Mutating a nanobody against a DUF2750 domain-containing protein

The target was a DUF2750 domain-containing protein from Saccharospirillaceae: MTNPMTADEQQAIVQLSAEERFEYFLEQAVATGCVWTLRGDDGGVLMSAEGKECMPVWPSEAFAATWAVDDWADCAPFMIDLDAWMQRWLPGMQTDGLSVVVFPDDAEEGLVLRPKELKKAMQETQQG

The starting nanobody, numbered sequentially along its chain: QVQLVESGGGPVEAGGSLRLSCAASGRILIMFLLAWFRQAPGKEREFLSVLDPFLGETSIADSVKGRFTMSRDPAKITVYLQMNGLKPEDTAVYYCAAGLMESDELSITEDEVRDWGQGTQVTVSS

Here is the predicted structure of the unmutated complex.
């Protein structure tokens, strides 16, 4: 059964801890076969987190879209197929020294993982 | 903004080879693609190849597949177009281009280009 998630349900998920949002992201990315990020007029959005340059990711278009406000009002959700994410994006980010911030909250906080760490977690989620 | 400077064009005899270079300066952002287009006299600009400088992947147009190859400097600041088996119909101004990725597929259209180089002339004599 797939009823659309209400705004109250979305807000409740946003209010979860960073660890809980991370687990939610893993489940949703594997179930839907994609991840979401933001793209602006000058390319993909990068955030500073834990002193690292990070690519933010969200479990859905709707969650990513909530960030297209204020300084990022000219950005839009950008979908990356899960196979492309695992085989191209994460290895490329590892090579370039970028990290991933998963499902950041309103304070731009979320778990920050190296691409190899995130790939391992996602592979484990795919296997059950 | 990305500044693009092409070089390596010039006259060449049919059957010969040229290697075009495009030096990209400015911040190379994720989701930006680098591409080669060409425009022959009296024709529309034609897509030739695209490279994702972040991911290192390339795609080449069917019309030149097997003769042209796109590659990059390991430092990701320069991309190349190796052109082999050149024919008089390859005579054109060759443009380096930069634009945003519109999907996770490796493709770019002329409309999606944000920055163009000045172009470099390739003239293939028979």
């Amino acid at each position: 059964m797939t009823n659309p998630m209400t705004a109250d349900e979305q807000q409740a998920i946003v209010q979860l801890s960073a660890e809980e949002r991370f687990e939610y992201f893993l489940e949703q990315a594997v179930a839907t076969g994609c991840v979401w990020t933001l793209r602006g007029d000058d390319g993909g959005v990068l955030m500073s987190a834990e002193g690292k340059e990070c690519m933010p990711v969200w479990p859905s278009e709707a969650f990513a879209a909530t960030w297209a406000v204020d300084d990022w009002a000219d950005c839009a959700p950008f979908m990356i197929d899960l196979d492309a994410w695992m085989q191209r994006w994460l290895p490329g980010m590892q090579t370039d020294g970028l990290s991933v911030v998963v499902f950041p909250d309103d304070a731009e906080e979320g778990l920050v993982l190296r691409p190899k760490e995130l790939k391992k977690a996602m592979q484990e989620t795919q296997q059950g | 903004q990305v500044q693009l400077v092409e070089s390596g064009g010039g006259p060449v005899e049919a059957g010969g080879s040229l290697r075009l270079s495009c030096a990209a300066s400015g911040r190379i952002l994720i989701m930006f693609l680098l591409a080669w287009f060409r425009q022959a006299p009296g024709k529309e600009r034609e897509f030739l190849s695209v490279l994702d400088p972040f991911l290192g992947e390339t795609s080449i147009a069917d019309s030149v597949k097997g003769r042209f190859t796109m590659s990059r400097d390991p430092a990701k600041i320069t991309v190349y177009l190796q052109m082999n088996g050149l024919k008089p119909e390859d005579t054109a101004v060759y443009y380096c281009a930069a634009g945003l990725m519109e999907s996770d597929e490796l493709s770019i259209t002329e409309d999606e280009v944000r920055d163009w180089g000045q172009g470099t002339q390739v003239t293939v004599s028979s």

All structures here were modelled, so every effect on binding is a prediction, not a measurement.

The first design mutated Asp104 to Gly in the binder's CDR3, and I'd call it a predicted loser for binding. The aspartate had rested against target Ile80 and hydrogen bonded to the backbone of Asp81. With glycine, the complex could not be modelled reliably, so the starting sequence remained the template, the best design so far.

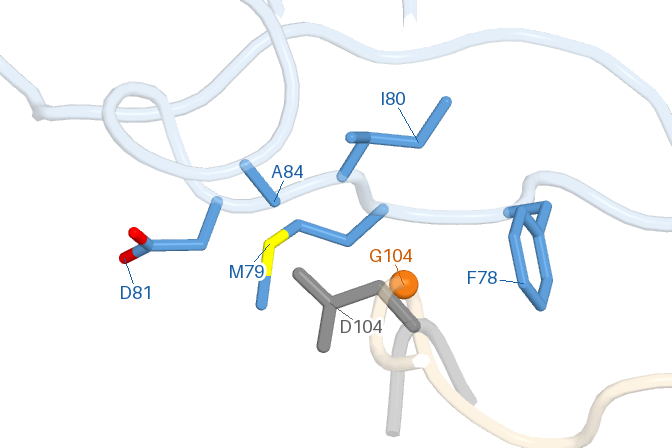
Asp104 to Gly near target Ile80 and Asp81, with the old side chain gray, the new one orange and target residues blue. The close-ups each come from a single predicted structure, whose polar contacts are dashed; some don't hold up in repeat predictions, and the text doesn't count them.

Introducing Leu29 to Asn in CDR1 and Glu57 to Asp in CDR2 greatly increased predicted affinity. The leucine had leaned on target Asp42 and Gly43, whereas the polar asparagine hydrogen bonded to the Asp42 backbone. The shorter Asp57 kept the salt bridge to target Arg88, and binder Asp52 formed another. Both mutations entered the template.

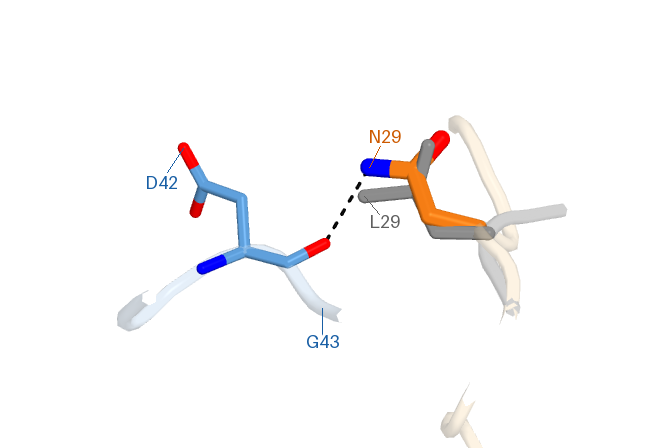
Leu29 to Asn beside target Asp42 and Gly43.

With Ile30 to Phe, Phe32 to Tyr and Arg114 to Lys, we saw tighter modelled binding. Phe30 kept the backbone hydrogen bond to target Gly44 and the contacts with Leu46 and Trp89, while its larger ring also reached Met55 and Leu98. Tyr32 and CDR3's Lys114 repeated their predecessors' contacts. Fuller hydrophobic packing was a plausible cause, though no mutation was tested alone. All three were kept.

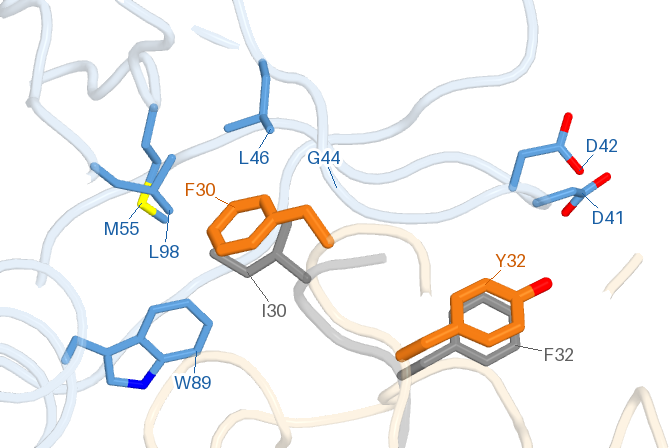
Ile30 to Phe and Phe32 to Tyr, with target Asp42, Gly44, Leu46, Met55, Trp89 and Leu98.

I'd call Ser103 to Thr, in CDR3, a predicted winner. Both side chains only grazed target Phe78, so the contacts did not explain the gain. Thr103 joined the template.

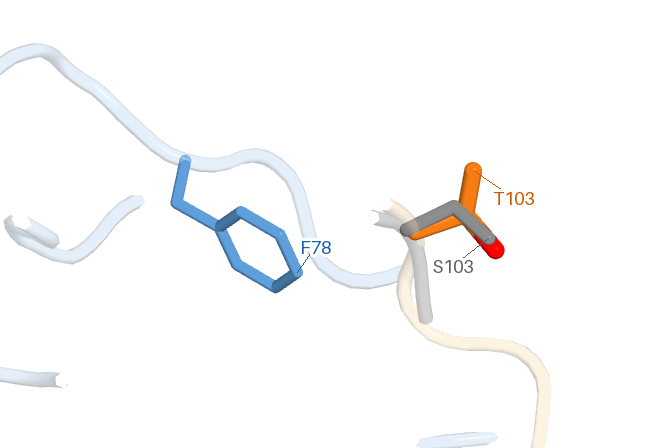
Ser103 to Thr near target Phe78.

Introducing Thr103 to Phe and Asp104 to Glu sharply decreased predicted affinity. The new ring merely brushed target Arg39 and Phe78. The longer glutamate lay against Phe78 and Ile80 but lost the hydrogen bond to Asp81. The added bulk may have fitted poorly, and neither mutation was kept.

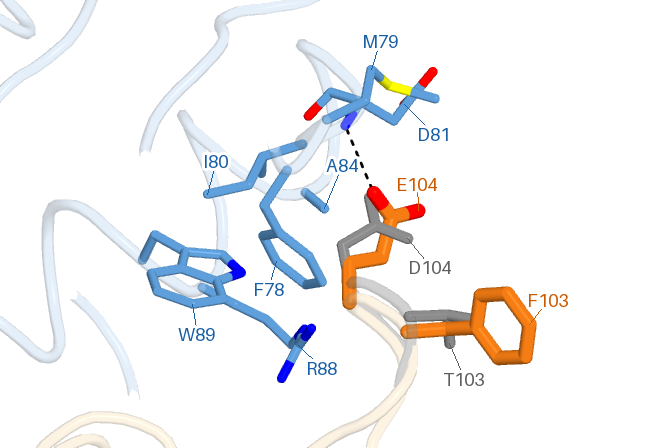
Thr103 to Phe and Asp104 to Glu, with target Phe78, Ile80 and Asp81.

When CDR1's Met31 went to Ile, we saw much looser modelled binding. Methionine had touched target Arg39, Gly44, Phe78 and Trp89. Isoleucine, shorter and branched near the backbone, missed Trp89, and neighboring Phe30 lost target Leu98. Reach seemed to matter here, and Met31 stayed.

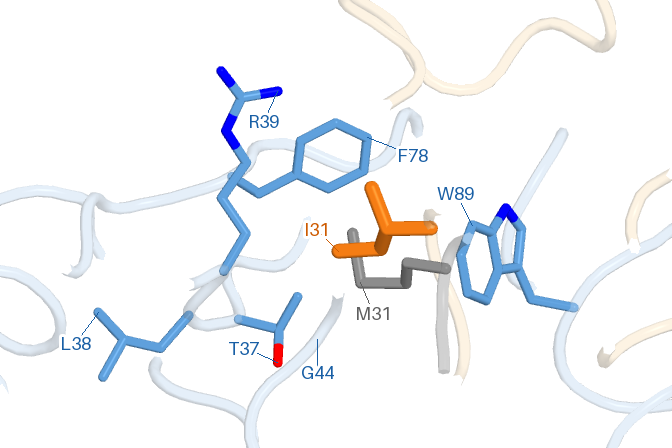
Met31 to Ile among target Arg39, Gly44, Phe78 and Trp89.

I'd call the combination of Asn29 to Asp, Leu55 to Ala and Asp104 to Gly a heavy predicted loser. No dependable complex emerged. Aspartate could have repelled target Asp42, and alanine offered little to replace CDR2 leucine's contact with target Trp89 and Gly92, but these were guesses. The template stood.

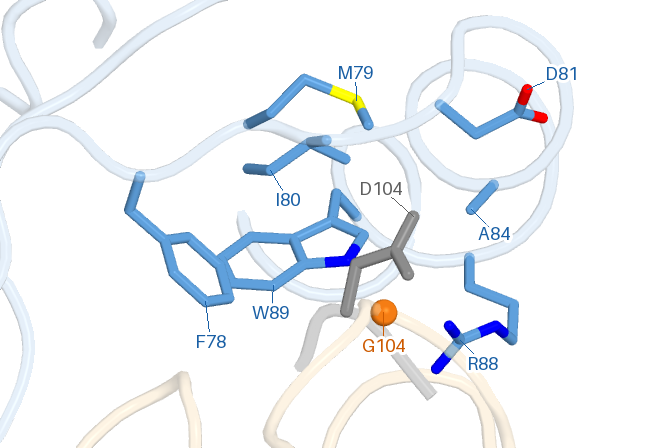
Asp104 to Gly, with target Ile80, Asp81, Arg88 and Trp89.

Introducing Leu55 to Ile alone greatly decreased predicted affinity. Both isomers sat against Trp89 and Gly92 on a target helix, and binder Arg72 even gained a salt bridge to target Asp96. The contacts left this loss unexplained, and leucine was retained.

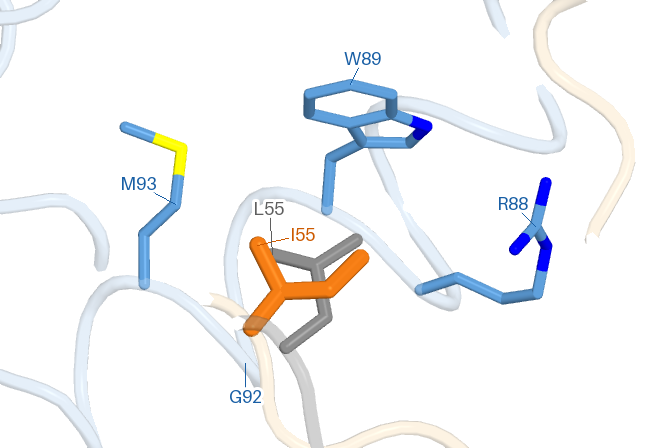
Leu55 to Ile against target Trp89 and Gly92.

With Met31 to Leu, Phe54 to Met and Thr103 to Arg, modelled binding held about steady. Leu31 preserved methionine's contacts, including target Trp89. In CDR2, Met54 settled against target Trp89, Met93 and Asp96, where phenylalanine had only skimmed the helix, while Arg103 stayed peripheral. Gains and losses may have cancelled, and the template was unchanged.

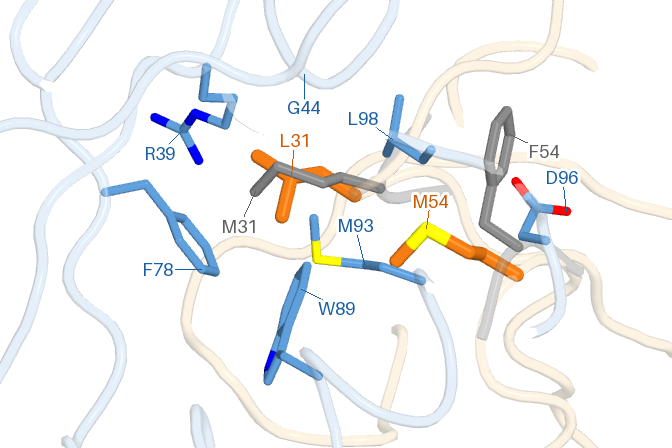
Met31 to Leu and Phe54 to Met, with target Phe78, Trp89, Met93 and Asp96.

I'd call Tyr32 to Arg with Asp104 to Tyr a big predicted loser. Arg32 hydrogen bonded to the target's Asp42 backbone but gave up the ring's packing on that loop. Tyr104 left target Ile80 and Asp81 for Trp89, Gly92, Met93 and Asp96, while binder Met101 lost target Phe78. The binder appeared to have shifted, and the pair was dropped.

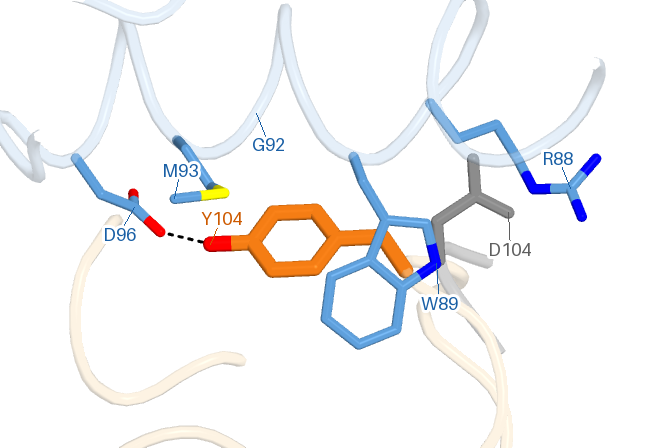
Asp104 to Tyr near target Trp89, Met93 and Asp96, with the old binder laid onto the new pose.

Introducing Leu55 to Lys decreased predicted affinity. Lysine still touched target Trp89 but brought a positive charge close to Arg88, probably a repulsive pairing. Binder Phe30 also lost its backbone bond to target Gly44. Leu55 stayed.

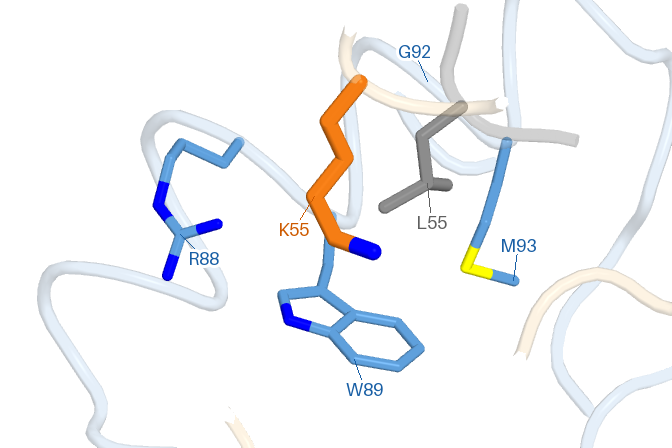
Leu55 to Lys beside target Arg88 and Trp89.

When Asp104 to Gly was tried alone on the current template, we saw tighter modelled binding. The contacts with target Ile80 and Asp81 disappeared, but glycine's backbone hydrogen bonded to Trp89 as well as Arg88. Binder Asp52, Asp57 and Leu106 all gained contact with Arg88. Shedding the side chain may have let the loop settle closer. The same mutation had hurt the starting sequence, so its value evidently depended on the other residues. It was carried forward.

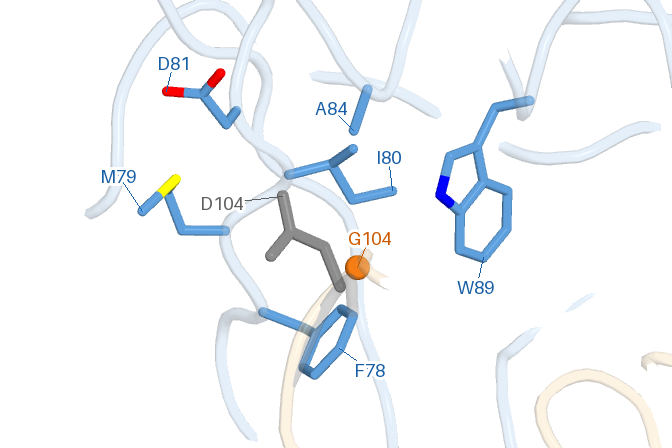
Asp104 to Gly, with target Ile80, Asp81 and Trp89.

I'd call Asn29 to Leu, Tyr32 to Glu and Thr103 to Asn, taken together, about neutral for predicted binding. Leu29 traded a hydrogen bond for packing on target Asp42 and Gly43, Glu32 made no lasting contact with that acidic loop, and Asn103 only grazed target Phe78. These positions seemed to allow some latitude, but the template stood.

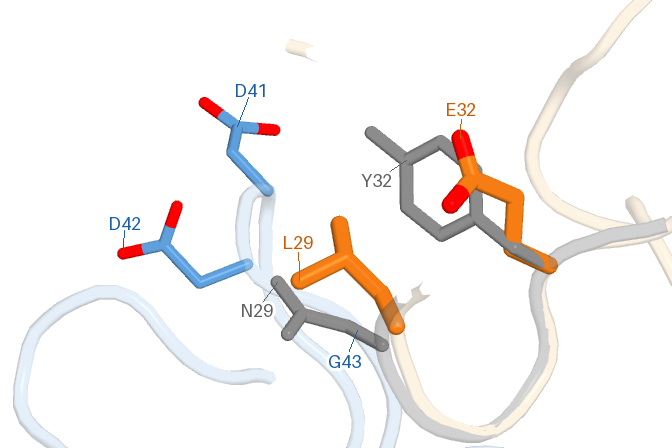
Asn29 to Leu and Tyr32 to Glu beside target Asp41, Asp42 and Gly43.

Introducing Phe30 to Leu, Tyr32 to Ile and Gly104 to Asn greatly decreased predicted affinity. The smaller Leu30 no longer reached target Leu98, while Ile32 kept tyrosine's contacts. Asn104 bonded to the backbone of target Met79 and Asp81 instead of to Arg88 and Trp89. Either position 30 or 104 could have accounted for the loss, and nothing was kept.

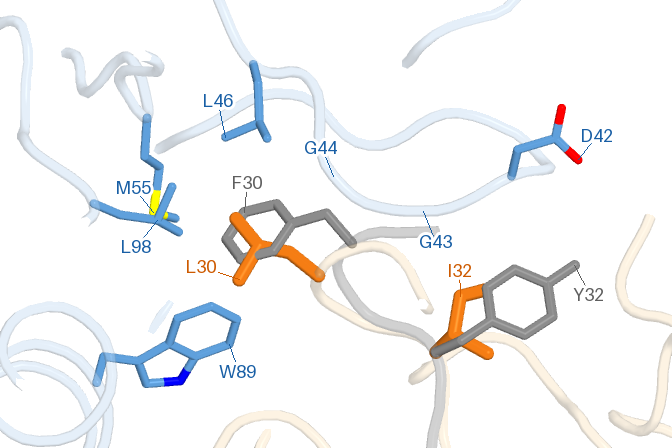
Phe30 to Leu and Tyr32 to Ile, with target Asp42, Gly43, Leu46, Trp89 and Leu98.

With Asn29 to Tyr, Met31 to Phe and Leu55 to Phe, we saw far looser modelled binding. No trustworthy arrangement was found. Met31 and Leu55 had both fitted against target Trp89, so the rings may have crowded the interface. The design was discarded.

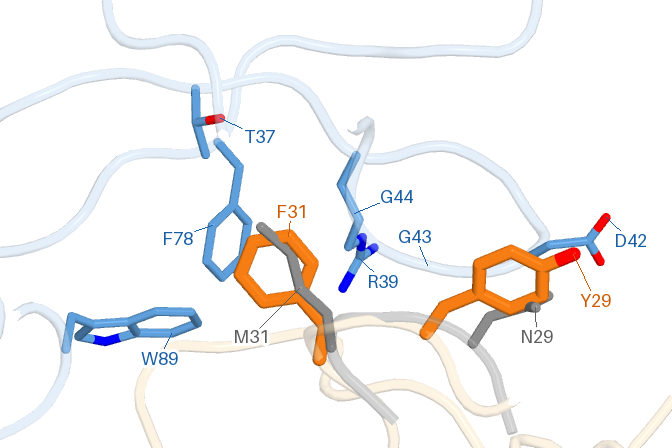
Met31 to Phe and Asn29 to Tyr, with target Asp42, Phe78 and Trp89.

I'd call Asp57 to Glu a major predicted loser. The salt bridge to target Arg88 survived, but binder Asp52, Leu55 and Leu106 all lost that arginine. The longer acid probably held it away from these partners, which also suggested that Asp57 had contributed to the second design's gain. Aspartate stayed.

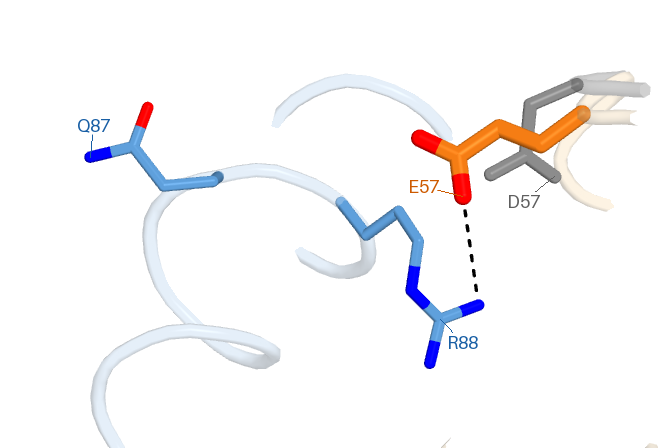
Asp57 to Glu near target Gln87 and Arg88.

Introducing Asn29 to Thr and Leu106 to Ser sharply decreased predicted affinity. Thr29 kept the hydrogen bond to target Asp42 but not the packing. In CDR3, the small serine scarcely reached target Arg88, which leucine had pressed against, and binder Asp52 lost its salt bridge. Weaker support around Arg88 was a plausible cause. Neither mutation was kept.

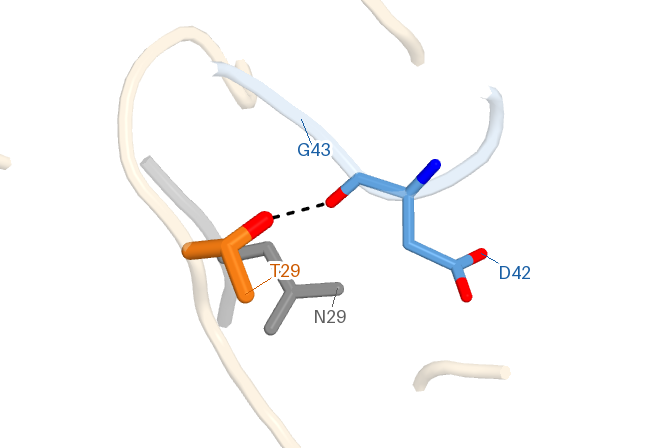
Asn29 to Thr beside target Asp42 and Gly43.

The best design overall, predicted to bind far better than the start and with a confidently modelled interface, carried Asn29, Phe30, Tyr32, Asp57, Thr103, Gly104 and Lys114: QVQLVESGGGPVEAGGSLRLSCAASGRINFMYLLAWFRQAPGKEREFLSVLDPFLGDTSIADSVKGRFTMSRDPAKITVYLQMNGLKPEDTAVYYCAAGLMETGELSITEDEVKDWGQGTQVTVSS

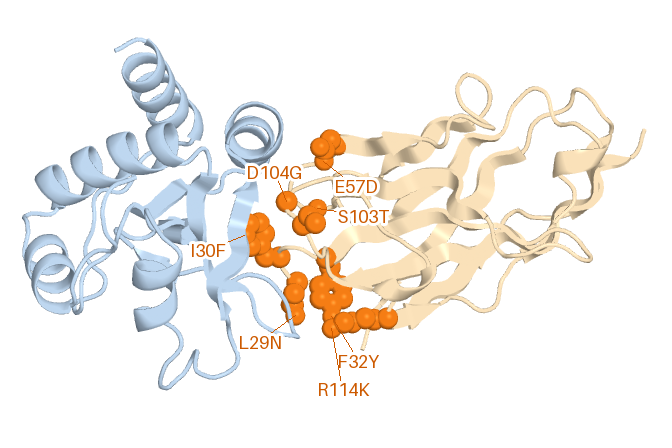
The final complex, with the target pale blue, the binder pale orange and side chains that differ from the start as orange spheres.

The predictions favored hydrophobic side chains of particular shapes around target Trp89: Phe at binder position 30, reaching Leu46, Met55 and Leu98, Met or perhaps Leu at 31, and Leu at 55. They also favored surrounding target Arg88 with Asp52, a short Asp57, Leu106 and, once the earlier mutations were in place, the backbone of Gly104.

Binder Met101 and Glu102, never varied, engaged target Arg39, with Met101 also covering Phe78 and Trp89. Along the target's Asp41 to Gly44 loop, Phe30 made a backbone hydrogen bond, while binder positions 29 and 32 seemed more forgiving. At 103, Thr was preferred to Ser.

The predictions argued against Ile at binder positions 31 or 55, a positive charge at 55 and Glu at 57. Less certainly, since these came in combinations, they disfavored bulk at 104 and smaller side chains at 30 or 106.